# A nanobody against a STAS/SEC14 domain protein

The nanobody covers a helix near the target's C-terminus, the loop that follows it, and parts of the neighboring strands. This surface mixes acidic side chains with exposed hydrophobic ones. The target is a STAS/SEC14 domain-containing protein from Hyphomicrobiales.

Target sequence: MLSYVEHDNAQAVEIHIGGKVSTEEFDRVADKLEAFIARHGQVRVLEQISDFEGMDAAALWHDVKFSLRHLKDFNRIAIVCDPHIRNLWSSFVAPFITCEVEHFEPDQIAEARDWLMWPEGAADV

Starting nanobody: QLQLVESGGGLVQAGGSMRLSCAASRNDPIGWVGWHRQAPGKQRELVAKIDSRGPYYADSVKGRFTISRDNTKNTVYLQMNSLKVEDTAVYYCVVVLYGQLDTYWGQGTQVTVSS

Every structure and every effect on binding here is predicted by computation, not measured. Residues are numbered sequentially along each chain, without an antibody numbering scheme. Each variant makes one swap in the running best, which is initially the starting nanobody.

## CDR1 and CDR3 along the target helix

Problem: Binder G99, in CDR3, hydrogen-bonds through its backbone to target D114. Is G99F a neutral change as far as binding goes?

Solution: No, it is predicted to be very detrimental, and G99 stays. The variant has no reliable docked position. A phenyl ring may not fit where the backbone approaches the helix so closely.

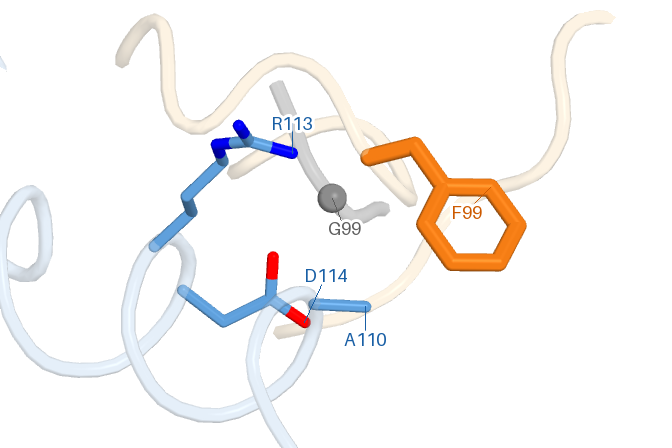
G99F laid onto the earlier design's pose, with the old residue gray, the new one orange, and target A110, R113 and D114 blue. Throughout, dashed lines are the polar contacts of just the one model drawn; only those that persist from model to model count as bonds in the text.

Problem: Binder G31, in CDR1, grazes target D114. Would G31S help or hurt the interaction?

Solution: It hurts predicted binding badly and is dropped. The modelled complex becomes uncertain. Even serine may be too large here, or CDR1 may need a backbone shape that favors glycine.

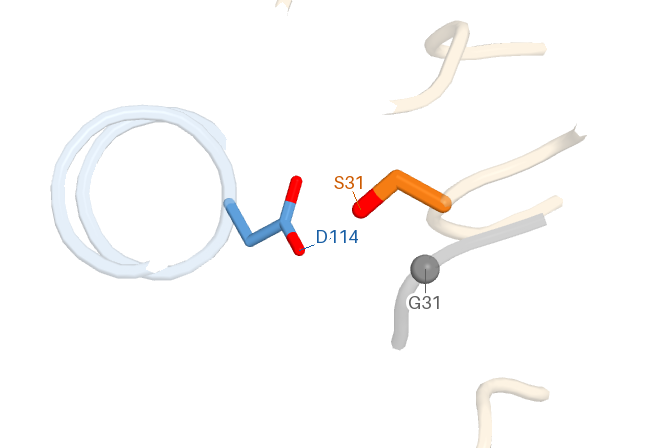
G31S beside target D114.

Problem: Binder Y98, in CDR3, rests against target A110. Should we worry that Y98K might wreck binding?

Solution: No, predicted binding is about the same, and the running best keeps Y98. Lysine gives up the A110 contact and only brushes target D114. The ring seems dispensable, perhaps because a positive charge also suits this acidic stretch.

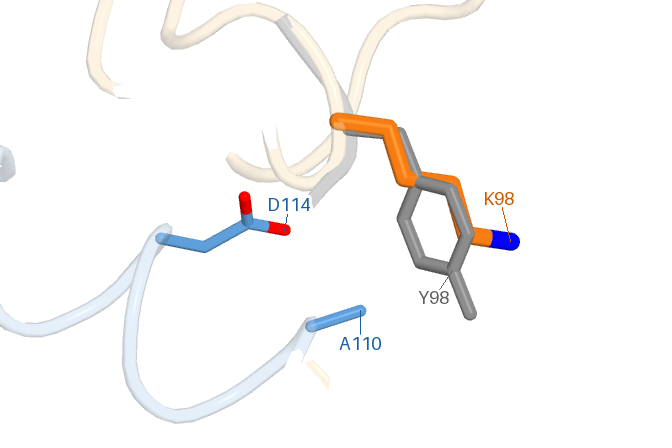
Y98K with target A110 and D114.

## Around target M117 and W118

Problem: Binder V33, in CDR1, makes marginal contact with target W118. True or false: with V33T, the nanobody no longer binds as well as the running best.

Solution: False; it is predicted to bind about as well, and V33 stays. Threonine has the same faint contact, and its similar branched shape probably lets it stand in for valine.

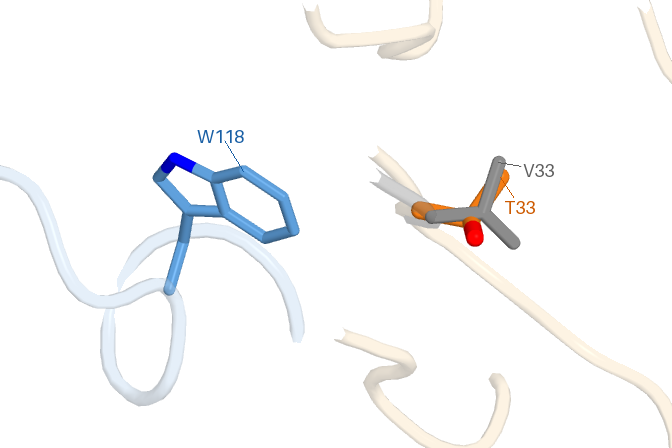
V33T beside target W118.

Problem: Binder L101, in CDR3, lies against target H7 and E14 on the strands and R113 and M117 on the helix. Is L101V neutral for binding?

Solution: No, the predicted loss is large, and the swap is discarded. No dependable pose emerges. Valine is still hydrophobic, but it may be too short to span the strands and the helix.

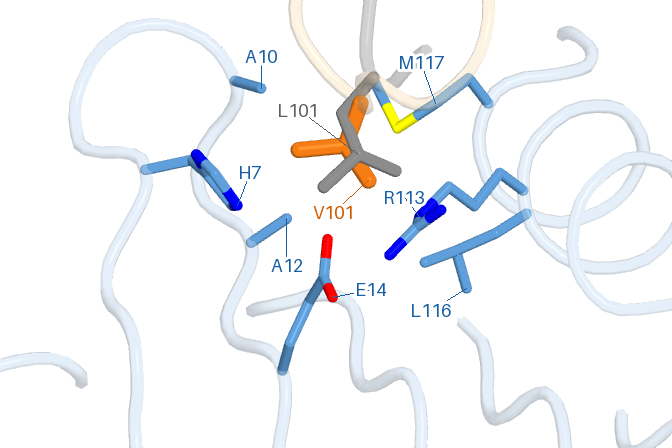
L101V among target H7, A10, A12, E14, R113, L116 and M117.

Problem: Binder V94, at the base of CDR3, sits against W118 and P119 in the target's loop. Would V94A help or hurt?

Solution: It is predicted to hurt greatly, so V94 stays. The nanobody's placement becomes unreliable. Losing two methyl groups probably leaves a gap beside the tryptophan and proline rings.

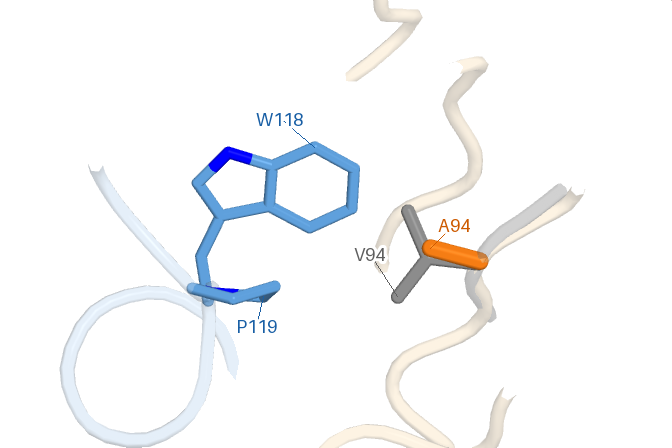
V94A laid onto the earlier design's pose, with target W118 and P119.

Problem: V94Y puts an aromatic ring in place of that same valine against target W118 and P119. Is there reason to fear for binding?

Solution: Yes, binding is predicted to worsen sharply, and V94 again stays. There is no trustworthy pose to inspect, but crowding is plausible. Taken with alanine, tyrosine suggests a space sized closely to valine.

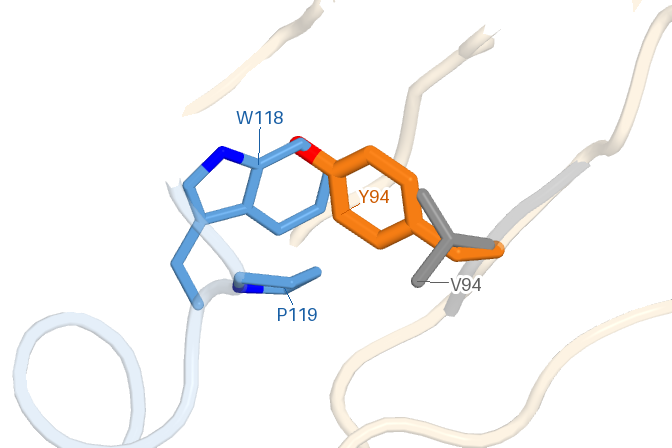
V94Y laid onto the earlier design's pose, with target W118 and P119.

Problem: Binder Q100, in CDR3, lightly touches target R113, D114 and M117. True or false: with Q100W, the nanobody binds less well than the running best.

Solution: True, it is predicted to bind far less well, and Q100 is kept. The variant finds no convincing fit. A rigid indole may collide with the helix where flexible glutamine can bend away, so light contact need not mean spare room.

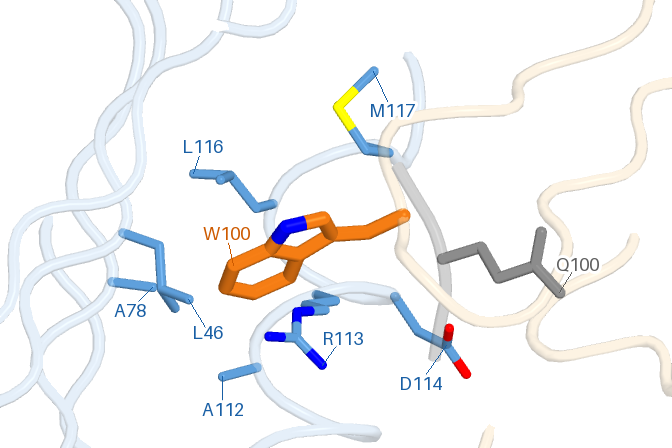
Q100W laid onto the earlier design's pose, near target residues including R113, D114 and M117.

## The CDR3 turn, the helix and the strands

Problem: Y98D replaces the binder tyrosine that leans on target A110 with a short acidic residue. Is this a neutral change?

Solution: No, it is computed to be strongly detrimental and is set aside. The pose is no longer well defined. Since lysine is tolerated here, loss of the ring alone is an unlikely cause. Repulsion from target E111 and D114 fits both results better.

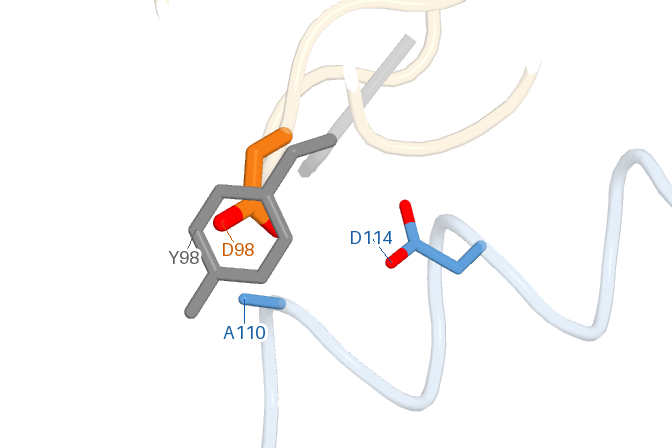
Y98D with target A110 and D114.

Problem: G99R adds a positive side chain where the binder's backbone hydrogen-bonds to target D114. Would it help or hurt?

Solution: It hurts severely in the prediction, and glycine remains. No credible complex forms, despite the opposite charges. As with phenylalanine, the likely obstacle is limited space or a turn that needs glycine.

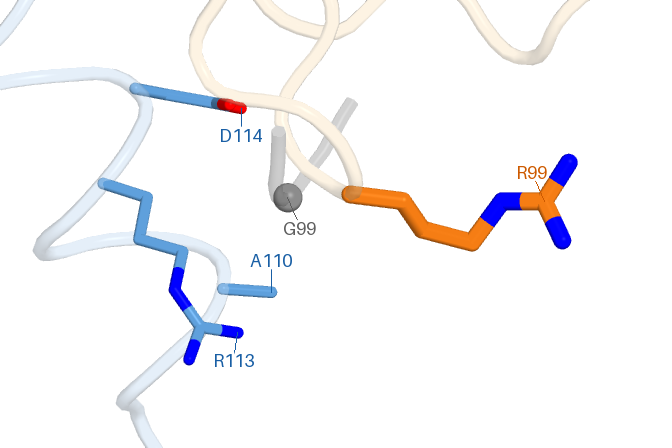
G99R laid onto the earlier design's pose, with target A110, R113 and D114.

Problem: Binder L101 contacts target H7, E14, R113 and M117. Should we worry that L101Y might spoil binding?

Solution: No, it is predicted to enhance binding, and this variant becomes the running best. Tyrosine keeps those contacts, reaches target A10 and A12, and hydrogen-bonds to E14. Its longer, polar-tipped side chain appears to fill the site more completely, which agrees with the poor result for the shorter valine.

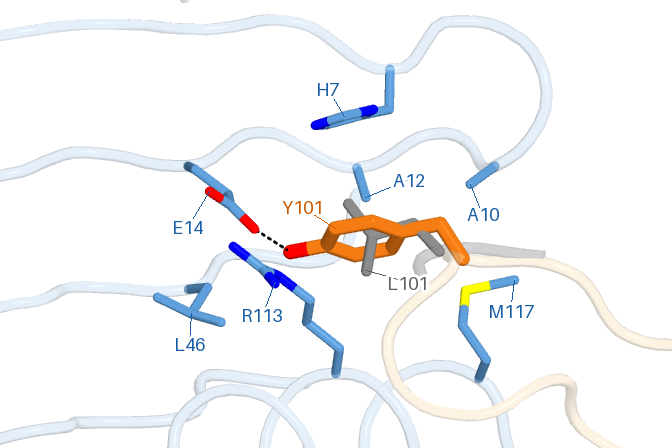
L101Y among target H7, A10, A12, E14, L46, R113 and M117.

## The outer edge of CDR1

Problem: Binder D28, in CDR1, has no consistent contact with the target. True or false: adding D28V weakens binding relative to the running best.

Solution: False; predicted binding is about equal, and the swap is not carried forward. Valine makes no lasting contact either, which probably explains why removing the charge matters so little.

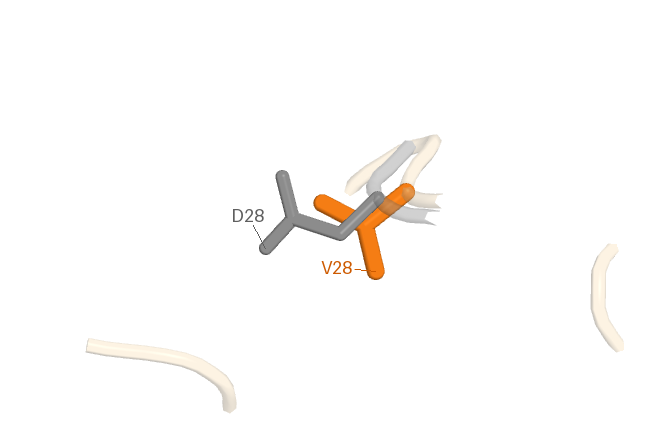
D28V, with no target residue close enough to be drawn.

## The flanks of CDR3

Problem: Binder V96 nestles against target D114, M117 and W118. Is V96K neutral as far as binding goes?

Solution: No, predicted binding falls steeply, so V96 stays. The variant cannot be placed with confidence. Lysine might seem a partner for D114, but burying a long, charged side chain beside methionine and tryptophan is probably too costly.

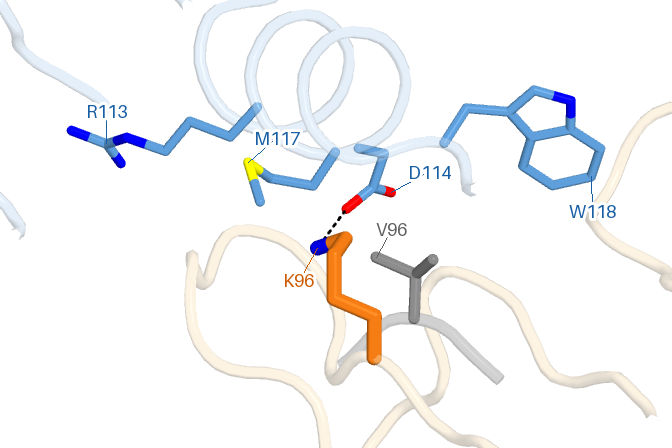
V96K with target R113, D114, M117 and W118.

Problem: Binder T103 hydrogen-bonds to the backbone of target M117 and touches target P119. Would T103Y help or hurt the interaction?

Solution: It is predicted to hurt, and T103 is retained. Tyrosine lies against both residues, but the hydrogen bond disappears, as does the contact between binder V96 and target M117. The ring apparently cannot make up for a well-placed hydroxyl and undisturbed packing nearby.

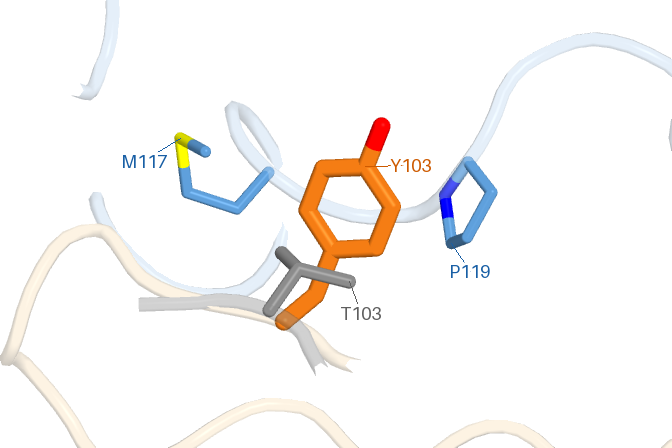
T103Y beside target M117 and P119.

Problem: Binder D102 skims target N9 and M117. Is D102E cause for concern?

Solution: No, binding is expected to improve, and the running best now carries L101Y+D102E. The new glutamate only grazes M117, so its own contacts do not explain the gain. Elsewhere, binder R53 regains the salt bridge seen in the starting design with target E102, which merely shares the swapped residue's number. The benefit may be indirect.

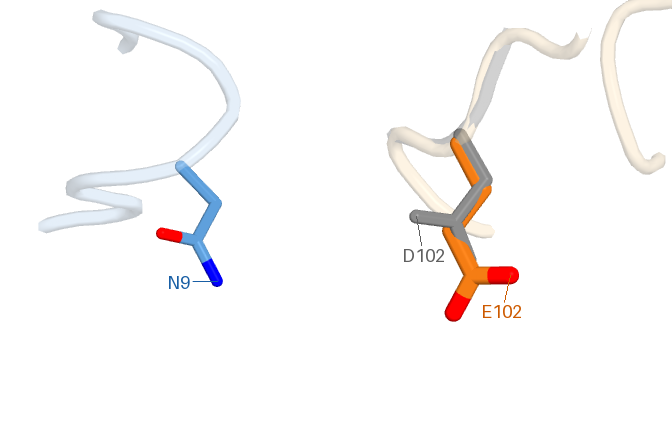
Binder swap D102E near target N9.

## Around target D114

Problem: Binder W32, in CDR1, presses against target D114, W115 and W118. True or false: with W32I, the nanobody no longer binds as well as the running best.

Solution: False; it is predicted to bind better, and W32I joins the running best. Isoleucine keeps the D114 and W118 contacts and loses W115, while binder Y98 now touches and hydrogen-bonds to target E111. The smaller side chain may let CDR3 settle more closely onto the helix.

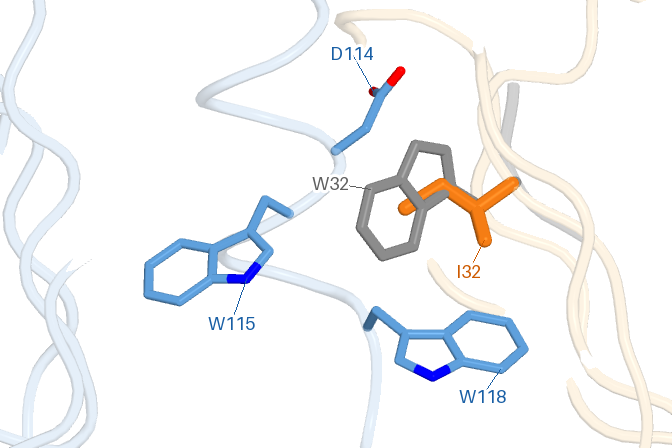
W32I with target D114, W115 and W118.

Problem: Binder G99 still makes its backbone hydrogen bond to target D114. Is G99W a neutral change in this background?

Solution: No, it is predicted to be highly detrimental, and the running best is unchanged. The docking becomes uncertain. Phenylalanine, arginine and tryptophan all point to a tight turn, though all are large and so cannot distinguish a need for space from a need for glycine's flexibility.

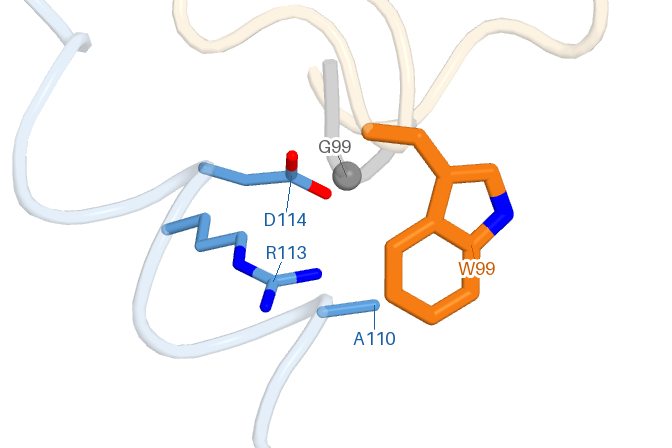
G99W laid onto the earlier design's pose, with target A110, R113 and D114.

## The whole interface

The best design overall is W32I+L101Y+D102E, which is predicted to bind far better than the starting nanobody and has a confidently modelled interface.

Final sequence: QLQLVESGGGLVQAGGSMRLSCAASRNDPIGIVGWHRQAPGKQRELVAKIDSRGPYYADSVKGRFTISRDNTKNTVYLQMNSLKVEDTAVYYCVVVLYGQYETYWGQGTQVTVSS

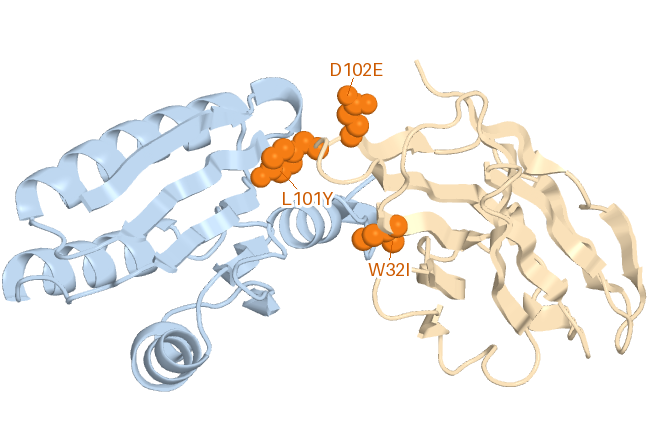
The final complex, with the target pale blue, the binder pale orange, and side chains that differ from the start as orange spheres.

The predictions favor compact hydrophobic side chains around target W118, at binder I32, V94 and V96. Binder H36, L46 and W105 add framework contacts along the target's loop. At binder position 101, they favor a tyrosine that spans helix and strands and hydrogen-bonds to target E14.

Polar contacts surround this core. Binder Y98, G99 and T103 hydrogen-bond to target E111, D114 and the M117 backbone, respectively, while binder K49 and R53 pair with target E120 and E102. At binder position 102, glutamate is preferred to aspartate, for unclear reasons.

On the binder, the predictions favor keeping glycine at 31 and 99 and a valine-sized residue at 94. They argue against lysine at 96, a negative charge at 98, a shorter side chain at 101, and bulky rings at 100 or 103.